# Mutating a minibinder against a DUF2384 domain-containing protein

The target is a DUF2384 domain-containing protein from Bacteroidota.

Target sequence: MSQLAHQFRDLQLNDGLSIVYNARKGVRPSVFYLFSDSVEMPEKKLAALLHLHPRTISNYRDGKKNLNPIEGEHLLKLIHLYSTGENVFGSVAQFTQWLESPSWKKKEKPMDWLNTPGGVDLVLDEVLQLSHGYPV

Starting binder sequence: SPEIQEGIEFQLDKLSGALRELARIVAAGGADAPRKAEQVLRMAYLDVVQFLRDLHAQIEEEARRARGEPPQ

Backbone model:
Amino acid sequence: MSQLAHQFRDLQLNDGLSIVYNARKGVRPSVFYLFSDSVEMPEKKLAALLHLHPRTISNYRDGKKNLNPIEGEHLLKLIHLYSTGENVFGSVAQFTQWLESPSWKKKEKPMDWLNTPGGVDLVLDEVLQLSHGYPV
Amino acid sequence: SPEIQEGIEFQLDKLSGALRELARIVAAGGADAPRKAEQVLRMAYLDVVQFLRDLHAQIEEEARRARGEPPQ
């Protein structure tokens, strides 16, 4: 089990139904901050991926409010992606390196797709397809 | 085709870099060398897998184009 998968195991992010269910139930702002810290992604960058200002997240925290379902789902998909990438690439740092690397066929790097939940799904599919060729 | 040639050159450059890094790790040795070598090998392997998938897709696209079929 990857280090991220262990940290977030209570969220049960192992399939799309569980992600949707937990997003509808409500994702606490603490999940945003824990993920940002765990993958060393600046809070400003993570908020931008979710189409939020960092102040919006802090207002949720201070007001004891959850992320709305769309914001929550996007965050949970990102956590699942990074957990899967950590397992496939061996570390968060190596996965981040891959996310920032352009490929021969695509002018965009995988990181560029993470600002929509559908883009996160496409990147996850790519990671899973690559994993079928590497013995784990 | 020129696209496939470009792709092969791109991949050869990446593999060359990975092999040079592996050679540096082996030459330097030390207690951490096996871990560092495994990291380089894993990344290089996954890069090749990604390239082969992209190459396959390009070959199929060129075959469709030659038959007059629309891209997918």

Every structure and every effect described here comes from computational prediction, not from measurement.

## Glu3→Thr, Glu6→Arg, Glu38→Asp and Asp54→Asn

In the binder's first helix, Glu3 forms a backbone hydrogen bond to target Trp104, which Glu6 only grazes. In the second helix, Glu38 hydrogen-bonds to target Tyr134, and Asp54 lies against Trp104 and Lys105.

The mutant ranks worse than the starting design, which is kept. It has no reliable modelled pose. Removing the negative charge beside target Lys105 may hurt, but the four mutations cannot be judged separately.

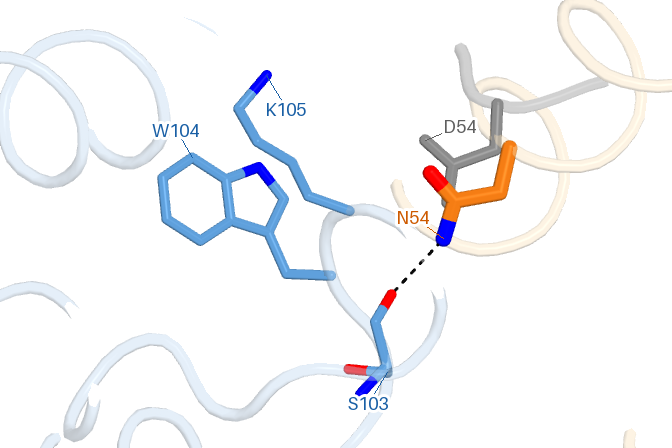
Asp54→Asn beside target Ser103, Trp104 and Lys105, with the old side chain gray, the new one orange and target residues blue. Only one of the repeated predictions is pictured each time, with dashes for its possible hydrogen bonds; the text goes by what most predictions agree on, which may be fewer bonds.

## Val49→Ile

Binder Val49, in the second helix, rests on target Leu130. Predicted affinity is essentially unchanged with isoleucine, so valine stays. Ile49 meets the same leucine, and its extra carbon apparently adds nothing useful.

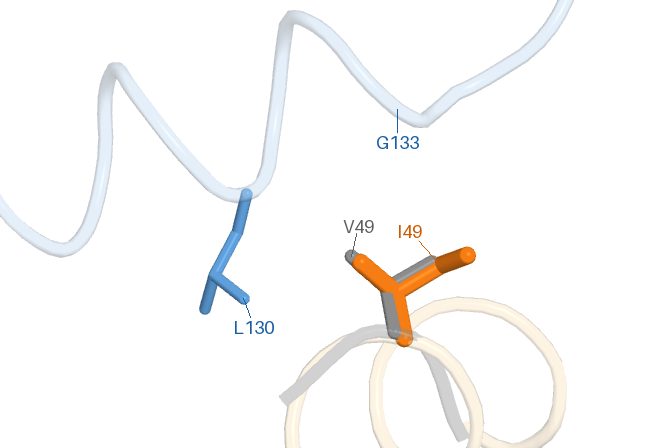
Val49→Ile near target Leu130 and Gly133.

## Arg53→Pro

One turn along, binder Arg53 lies against target Gln129 and hydrogen-bonds to it. The proline mutant ranks about level and is not adopted.

Pro53 makes no lasting target contact, while binder Gln50 gains a hydrogen bond to target Glu126. Since even a helix-straining proline is tolerated, the arginine probably contributes little.

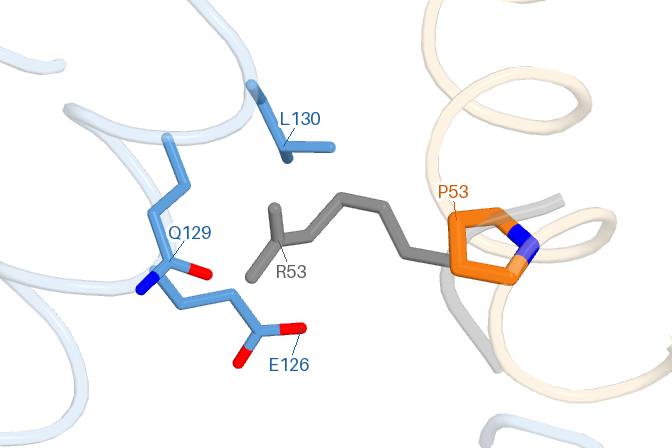
Arg53→Pro with target Glu126, Gln129 and Leu130.

## Leu46→Tyr, Gln50→Leu and Phe51→Trp

These positions lie midway along the binder's second helix. Leu46 nestles among target Val88, Phe89, Leu130 and Tyr134. Gln50 hydrogen-bonds to Trp98 and touches Leu130, and Phe51 leans on Trp104.

The combination is predicted to impair binding, and the starting design stands. No dependable pose emerges. Two bulkier side chains could crowd the interface, and leucine cannot form glutamine's hydrogen bond, but the cause is unresolved.

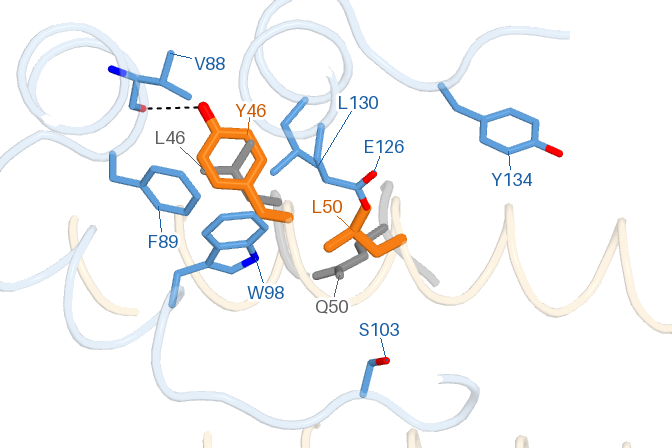
Leu46→Tyr and Gln50→Leu among target Val88, Phe89, Trp98, Leu130 and Tyr134.

## Gln50→Arg

Here binder Gln50, the partner of target Trp98 and Leu130, changes alone. Computed binding goes up, and this mutant becomes the best design so far.

Arg50 lies along target Trp98, Ser103 and Leu130 and hydrogen-bonds to the backbone of Ser101. Binder Leu52, Arg53 and His56 also pick up contacts with target Tyr134. Arginine's length probably lets it cover nonpolar surface while its tip reaches the target loop.

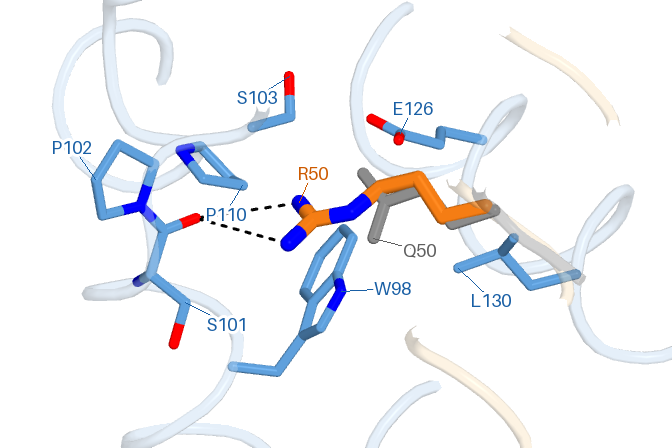
Gln50→Arg with target Trp98, Ser101, Ser103 and Leu130.

## Gly7→Leu

Gly7, in the binder's first helix, only brushes target Trp104. Leucine here is computed to be unfavorable, so glycine remains. The mutant's placement is too uncertain for contacts to explain the loss, or to show whether leucine itself fits poorly.

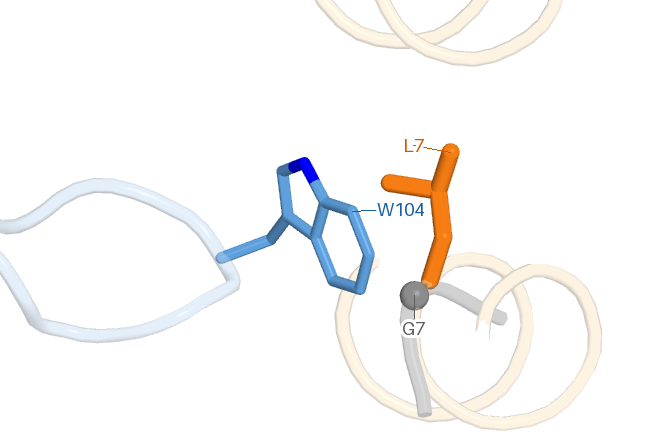
Gly7→Leu beside target Trp104.

## Ile4→Leu

Binder Ile4, a turn earlier, is also at the fringe of target Trp104. Predicted binding holds steady with leucine, and the mutation is dropped. Leu4 makes equally little contact, so side-chain branching probably matters little here.

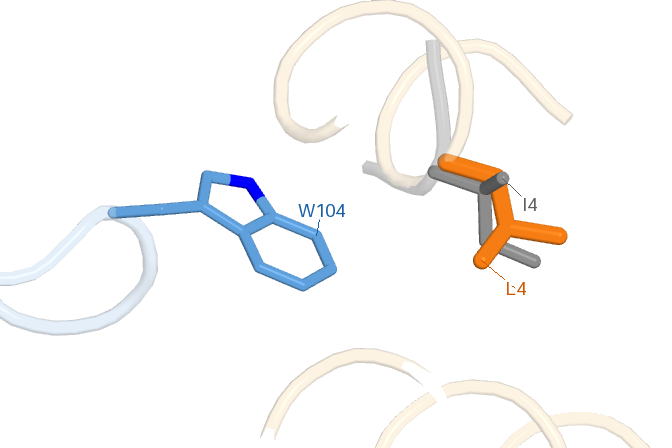
Ile4→Leu near target Trp104.

## Lys14→Arg, Ala44→Met and Arg53→Tyr

Lys14, in the binder's first helix, skims target Ser101 and Pro102. In the second helix, Ala44 has no regular partner, while Arg53 hydrogen-bonds to target Gln129 and touches Tyr134.

Predicted affinity is much higher, and all three mutations enter the best design so far. Arg14 hydrogen-bonds to target Ser101 and the Pro102 backbone, and binder Arg50 gains bonds to the same groups. Tyr53 lies against target Gln129, Tyr134 and Pro135 and bonds to the Gly133 backbone. Binder His56 loses its bond to Tyr134, and Met44 stays out of contact.

Both the polar network and the ring's broad packing are plausible contributors, though neither is tested alone.

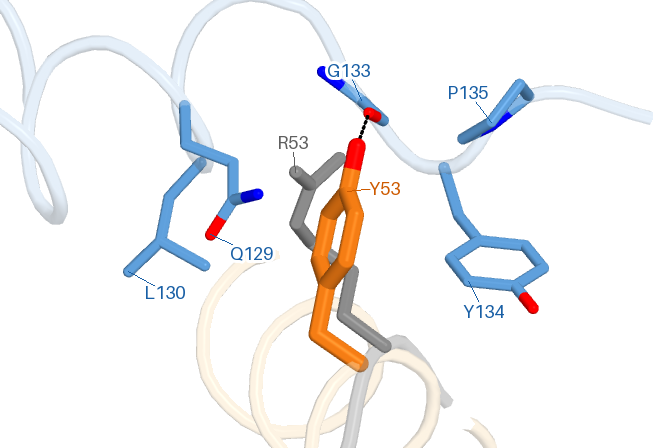
Arg53→Tyr with target Gln129, Gly133, Tyr134 and Pro135.

## Arg35→Val, Ala37→Met, Arg50→Gln and Tyr53→Arg

Arg35 and Ala37, early in the binder's second helix, have no stable target contacts. Arg50 spans target Trp98, Leu130 and the Ser101–Ser103 loop, while Tyr53 covers Gln129 and Gly133–Pro135.

This mutant ranks far worse and is discarded. Gln50 reaches only target Trp98 and Leu130, Arg53 only Gln129, and binder Arg14 loses its bond to Ser101. Val35 and Met37 find no partners. Retreat from two target loops is the likeliest explanation.

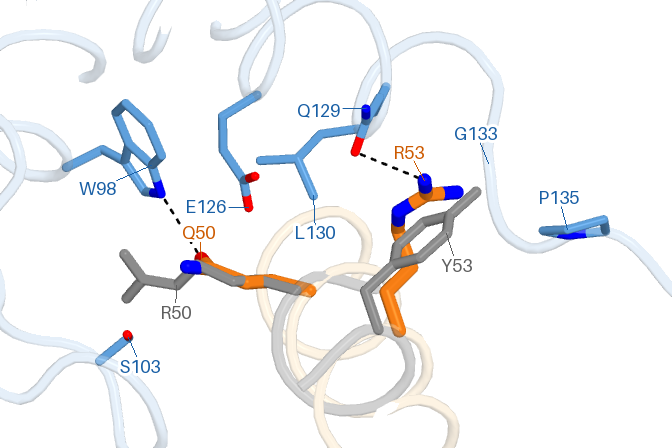
Arg50→Gln and Tyr53→Arg with target Trp98, Ser103, Gln129, Leu130 and Pro135.

## Arg50→Gln

This mutant changes only binder Arg50, which hydrogen-bonds to target Ser101 and Pro102. Computed binding goes down sharply, so arginine is retained.

Gln50 bonds to target Trp98 and Glu126 but falls short of the loop. Binder Arg14 also loses both its loop bonds, suggesting that the two arginines support each other in this design. This mutation alone could account for much of the previous mutant's loss.

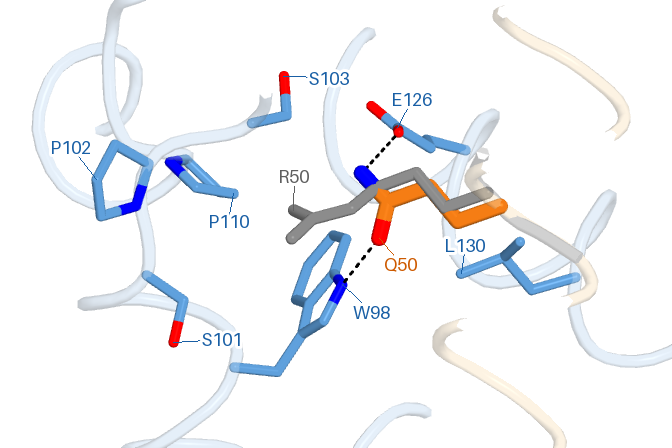
Arg50→Gln with target Trp98, Ser101, Pro102 and Glu126.

## Glu9→Arg, Met43→His, Arg50→Gln and Gln58→Glu

Glu9, in the binder's first helix, has no consistent target contact. In the second, Met43 sits against target Phe89, Gln94, Gln97 and Trp98. Arg50 holds the Ser101–Ser103 loop, and Gln58 touches Trp104 and hydrogen-bonds to Lys105.

Together the mutations are predicted to improve binding, giving a new best design so far. His43 keeps methionine's contacts and adds a hydrogen bond to target Gln94, while Glu58 forms a salt bridge with Lys105. Binder Gln39 trades a backbone bond to Gln94 for bonds to target Gly90 and Ser91. Arg9 touches nothing steadily.

Gln50 again gives up the loop, contacting Trp98 and Leu130. Since that change alone is costly, the other mutations presumably compensate, though their shares are unknown.

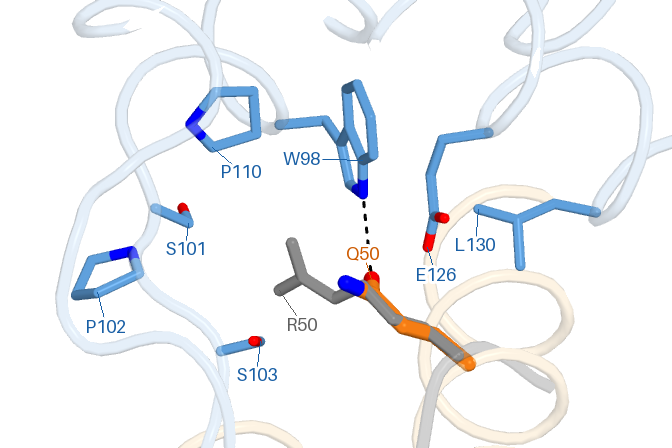
Arg50→Gln with target Trp98, Ser101, Ser103 and Leu130.

## His56→Arg

His56, in the binder's second helix, makes only glancing contact with target Tyr134. With arginine, predicted affinity is much lower, and histidine stays.

Arg56 finds no steady partner. Binder Val49 and Leu52 lose their packing on Tyr134, and Tyr53 loses its bond to target Gly133, although binder Tyr45 gains contact with Tyr134. Histidine may therefore help position this target loop despite hardly touching it.

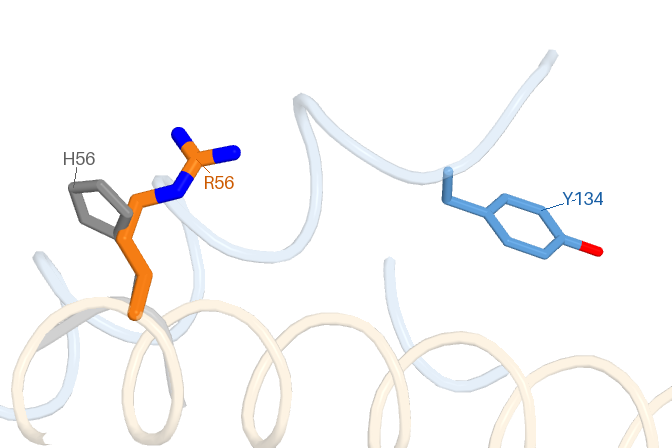
His56→Arg beside target Tyr134.

## Gly7→Leu, Arg67→Ser and Pro70→Glu

Binder Gly7 is marginally in contact with target Trp104. Arg67, late in the second helix, and Pro70, in the tail, have no regular partners.

The set is computed to be neutral and is not kept. Ser67 and Glu70 remain uninvolved. Leu7 packs against target Trp104, and binder Glu6 and Glu58 gain contacts with it, but binder Phe51 loses its own. The gains and losses seem to cancel.

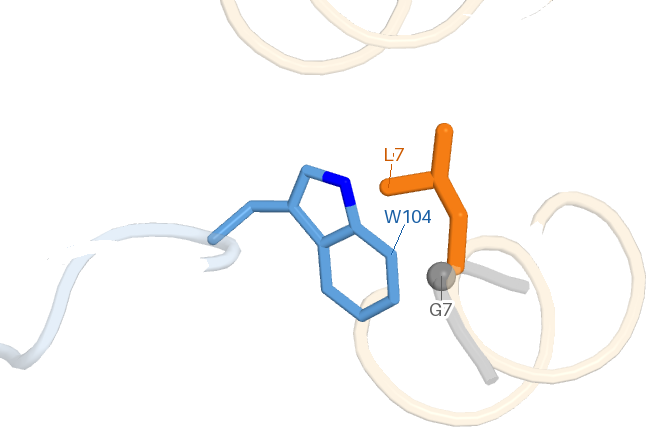
Gly7→Leu next to target Trp104.

## Glu21→Ile, Gln39→Tyr, Val49→Met and Asp54→Lys

Glu21, in the binder's first helix, grazes target Gln94 and Gln97. In the second, Gln39 hydrogen-bonds to target Gly90 and Ser91, Val49 touches Leu130, Gly133 and Tyr134, and Asp54 adjoins Trp104 and Lys105.

The mutant is computed to be strongly unfavorable and is set aside. It cannot be placed reliably on the target. Tyr39 might disrupt the hydrogen bonds, and Lys54 might repel target Lys105, but both explanations are conjecture.

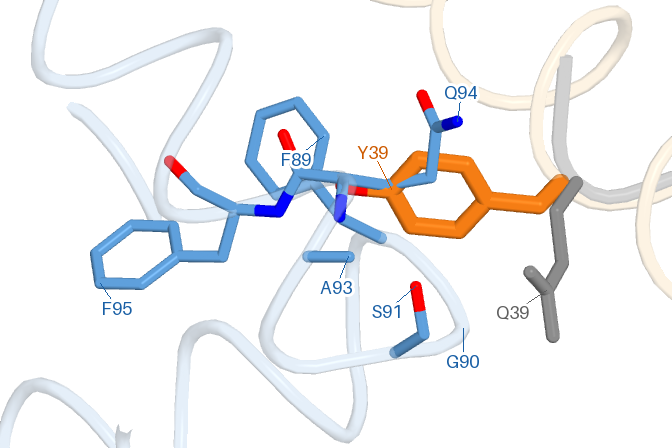
Gln39→Tyr, overlaid on the earlier design's pose, with target Gly90, Ser91 and Gln94.

## Glu21→Asp, Tyr45→His, Leu46→Tyr and Asp47→Tyr

Binder Leu46 fits against target Val88, Phe89 and Leu130. The other contacts are faint: Glu21 with target Gln94 and Gln97, Tyr45 with Gly133 and Tyr134, and Asp47 with Trp98.

Computed binding goes down, leaving the best design so far unchanged. Tyr46 keeps leucine's partners and bonds to the target's Val88 backbone. Tyr47 only skims the surface, and Asp21 and His45 lose touch. Binder Gln50 loses target Trp98 and Leu130, and Arg14 loses Pro102, so the added bulk may displace useful neighbors.

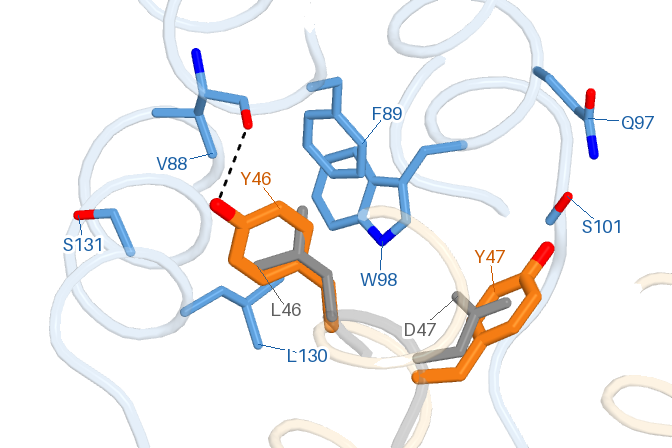
Leu46→Tyr and Asp47→Tyr with target Val88, Phe89, Trp98 and Leu130.

## Gly7→Leu in the current design

Binder Gly7, at the edge of target Trp104, now changes alone. The mutant ranks about the same, and glycine is kept.

Leu7 again gains Trp104 as binder Phe51 loses it, so this exchange does not need the mutations at 67 and 70. Leucine's earlier penalty evidently depends on the surrounding sequence, but no version shows a benefit.

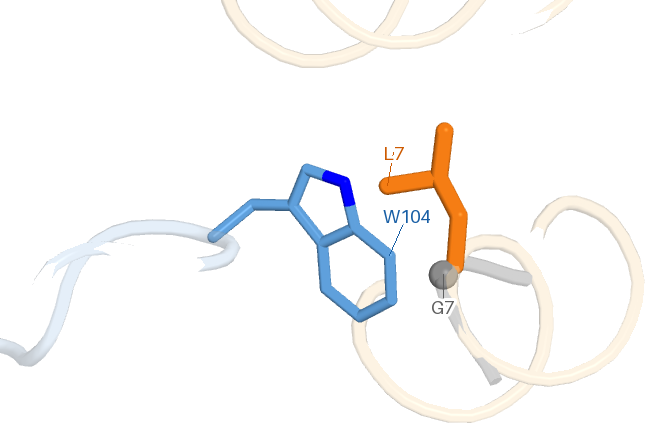
Gly7→Leu with target Trp104.

## Glu3→Lys, Arg14→Tyr, Arg42→Lys and Val49→Ile

Binder Glu3 lightly touches target Trp104, and Arg14 bonds to the Pro102 backbone. Arg42, in the second helix, bonds to the target's Asn87 backbone and lies on Phe89. Val49 contacts Leu130, Gly133 and Tyr134.

These mutations are predicted to impair binding severely and are not carried forward. Lys3 gains packing and a backbone bond with target Trp104, but Tyr14 loses contact, Lys42 keeps only Phe89, and Ile49 only Leu130. Losing both arginines' bonds is a plausible cause. Ile49, harmless earlier, may also matter now that this position reaches Tyr134.

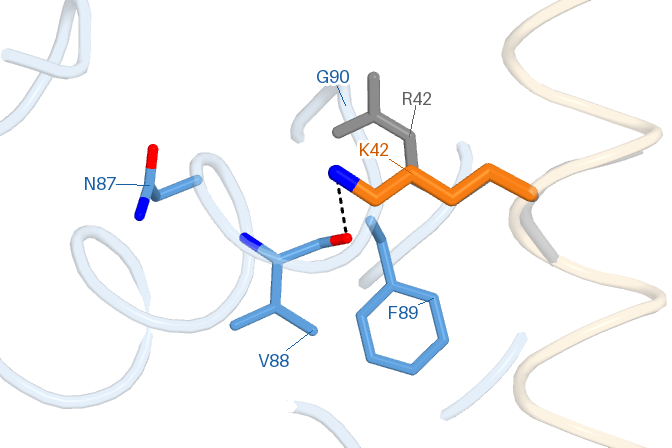
Arg42→Lys with target Asn87, Val88, Phe89 and Gly90.

## Glu21→Gln

Binder Glu21 sits on the outskirts of target Gln94 and Gln97. Predicted affinity hardly moves with glutamine, so glutamate stays. Gln21 is just as peripheral, suggesting that this charge matters little.

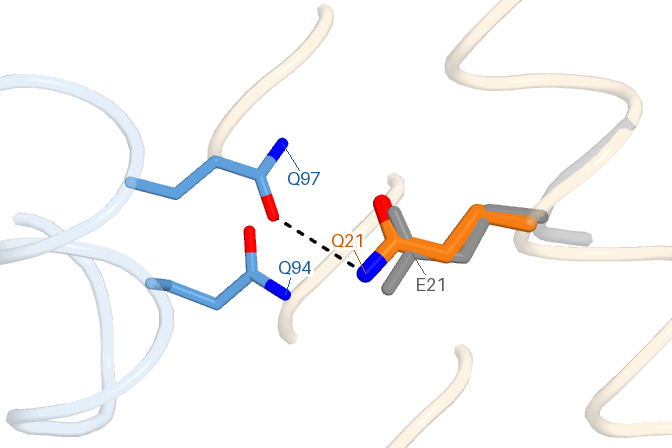
Glu21→Gln near target Gln94 and Gln97.

## What this target wants from a binder

The best design overall carries Glu9→Arg, Lys14→Arg, Met43→His, Ala44→Met, Arg53→Tyr and Gln58→Glu. It ranks far better than the start, and its interface is predicted with confidence.

Final binder sequence: SPEIQEGIRFQLDRLSGALRELARIVAAGGADAPRKAEQVLRHMYLDVVQFLYDLHAEIEEEARRARGEPPQ

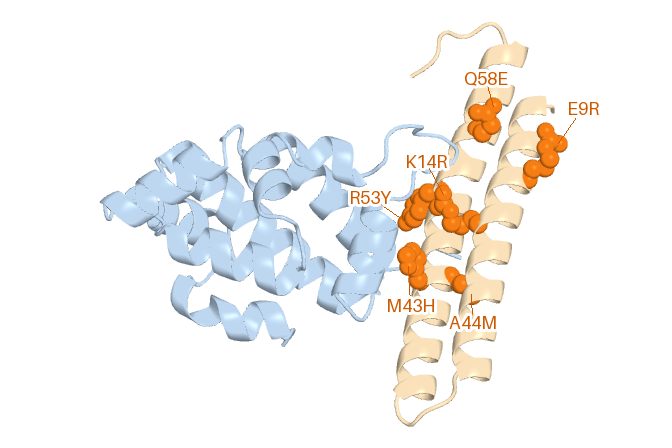
The final complex, with the target pale blue, the binder pale orange and side chains that differ from the start as orange spheres.

The predictions favor a nonpolar core along the binder's second helix. Compact Leu46 and Val49 cover target Val88, Phe89 and Leu130, while Leu52 and aromatic Tyr53 meet Tyr134, with His56 alongside. Binder Phe10, Phe51 and Leu55 surround target Trp104.

Around this core, the favored designs offer hydrogen-bond donors to target backbone: Arg14 to Pro102, Gln39 to Gly90, Arg42 to Asn87 and Tyr53 to Gly133. Binder His43 supplies both packing and a bond to target Gln94, and acidic Asp54 and Glu58 face Lys105. Several of these preferences rest on combined mutations. Position 50 suits a long polar side chain beside target Trp98: arginine wins the direct comparisons, yet glutamine serves in the final combination.

The predictions argue against arginine at binder position 56 and, less certainly, against tyrosine at 39 or 46, removing the acid at 54, or replacing the arginines at 14 and 42. The single mutations tried at peripheral positions 4, 7 and 21 bring no computed gain.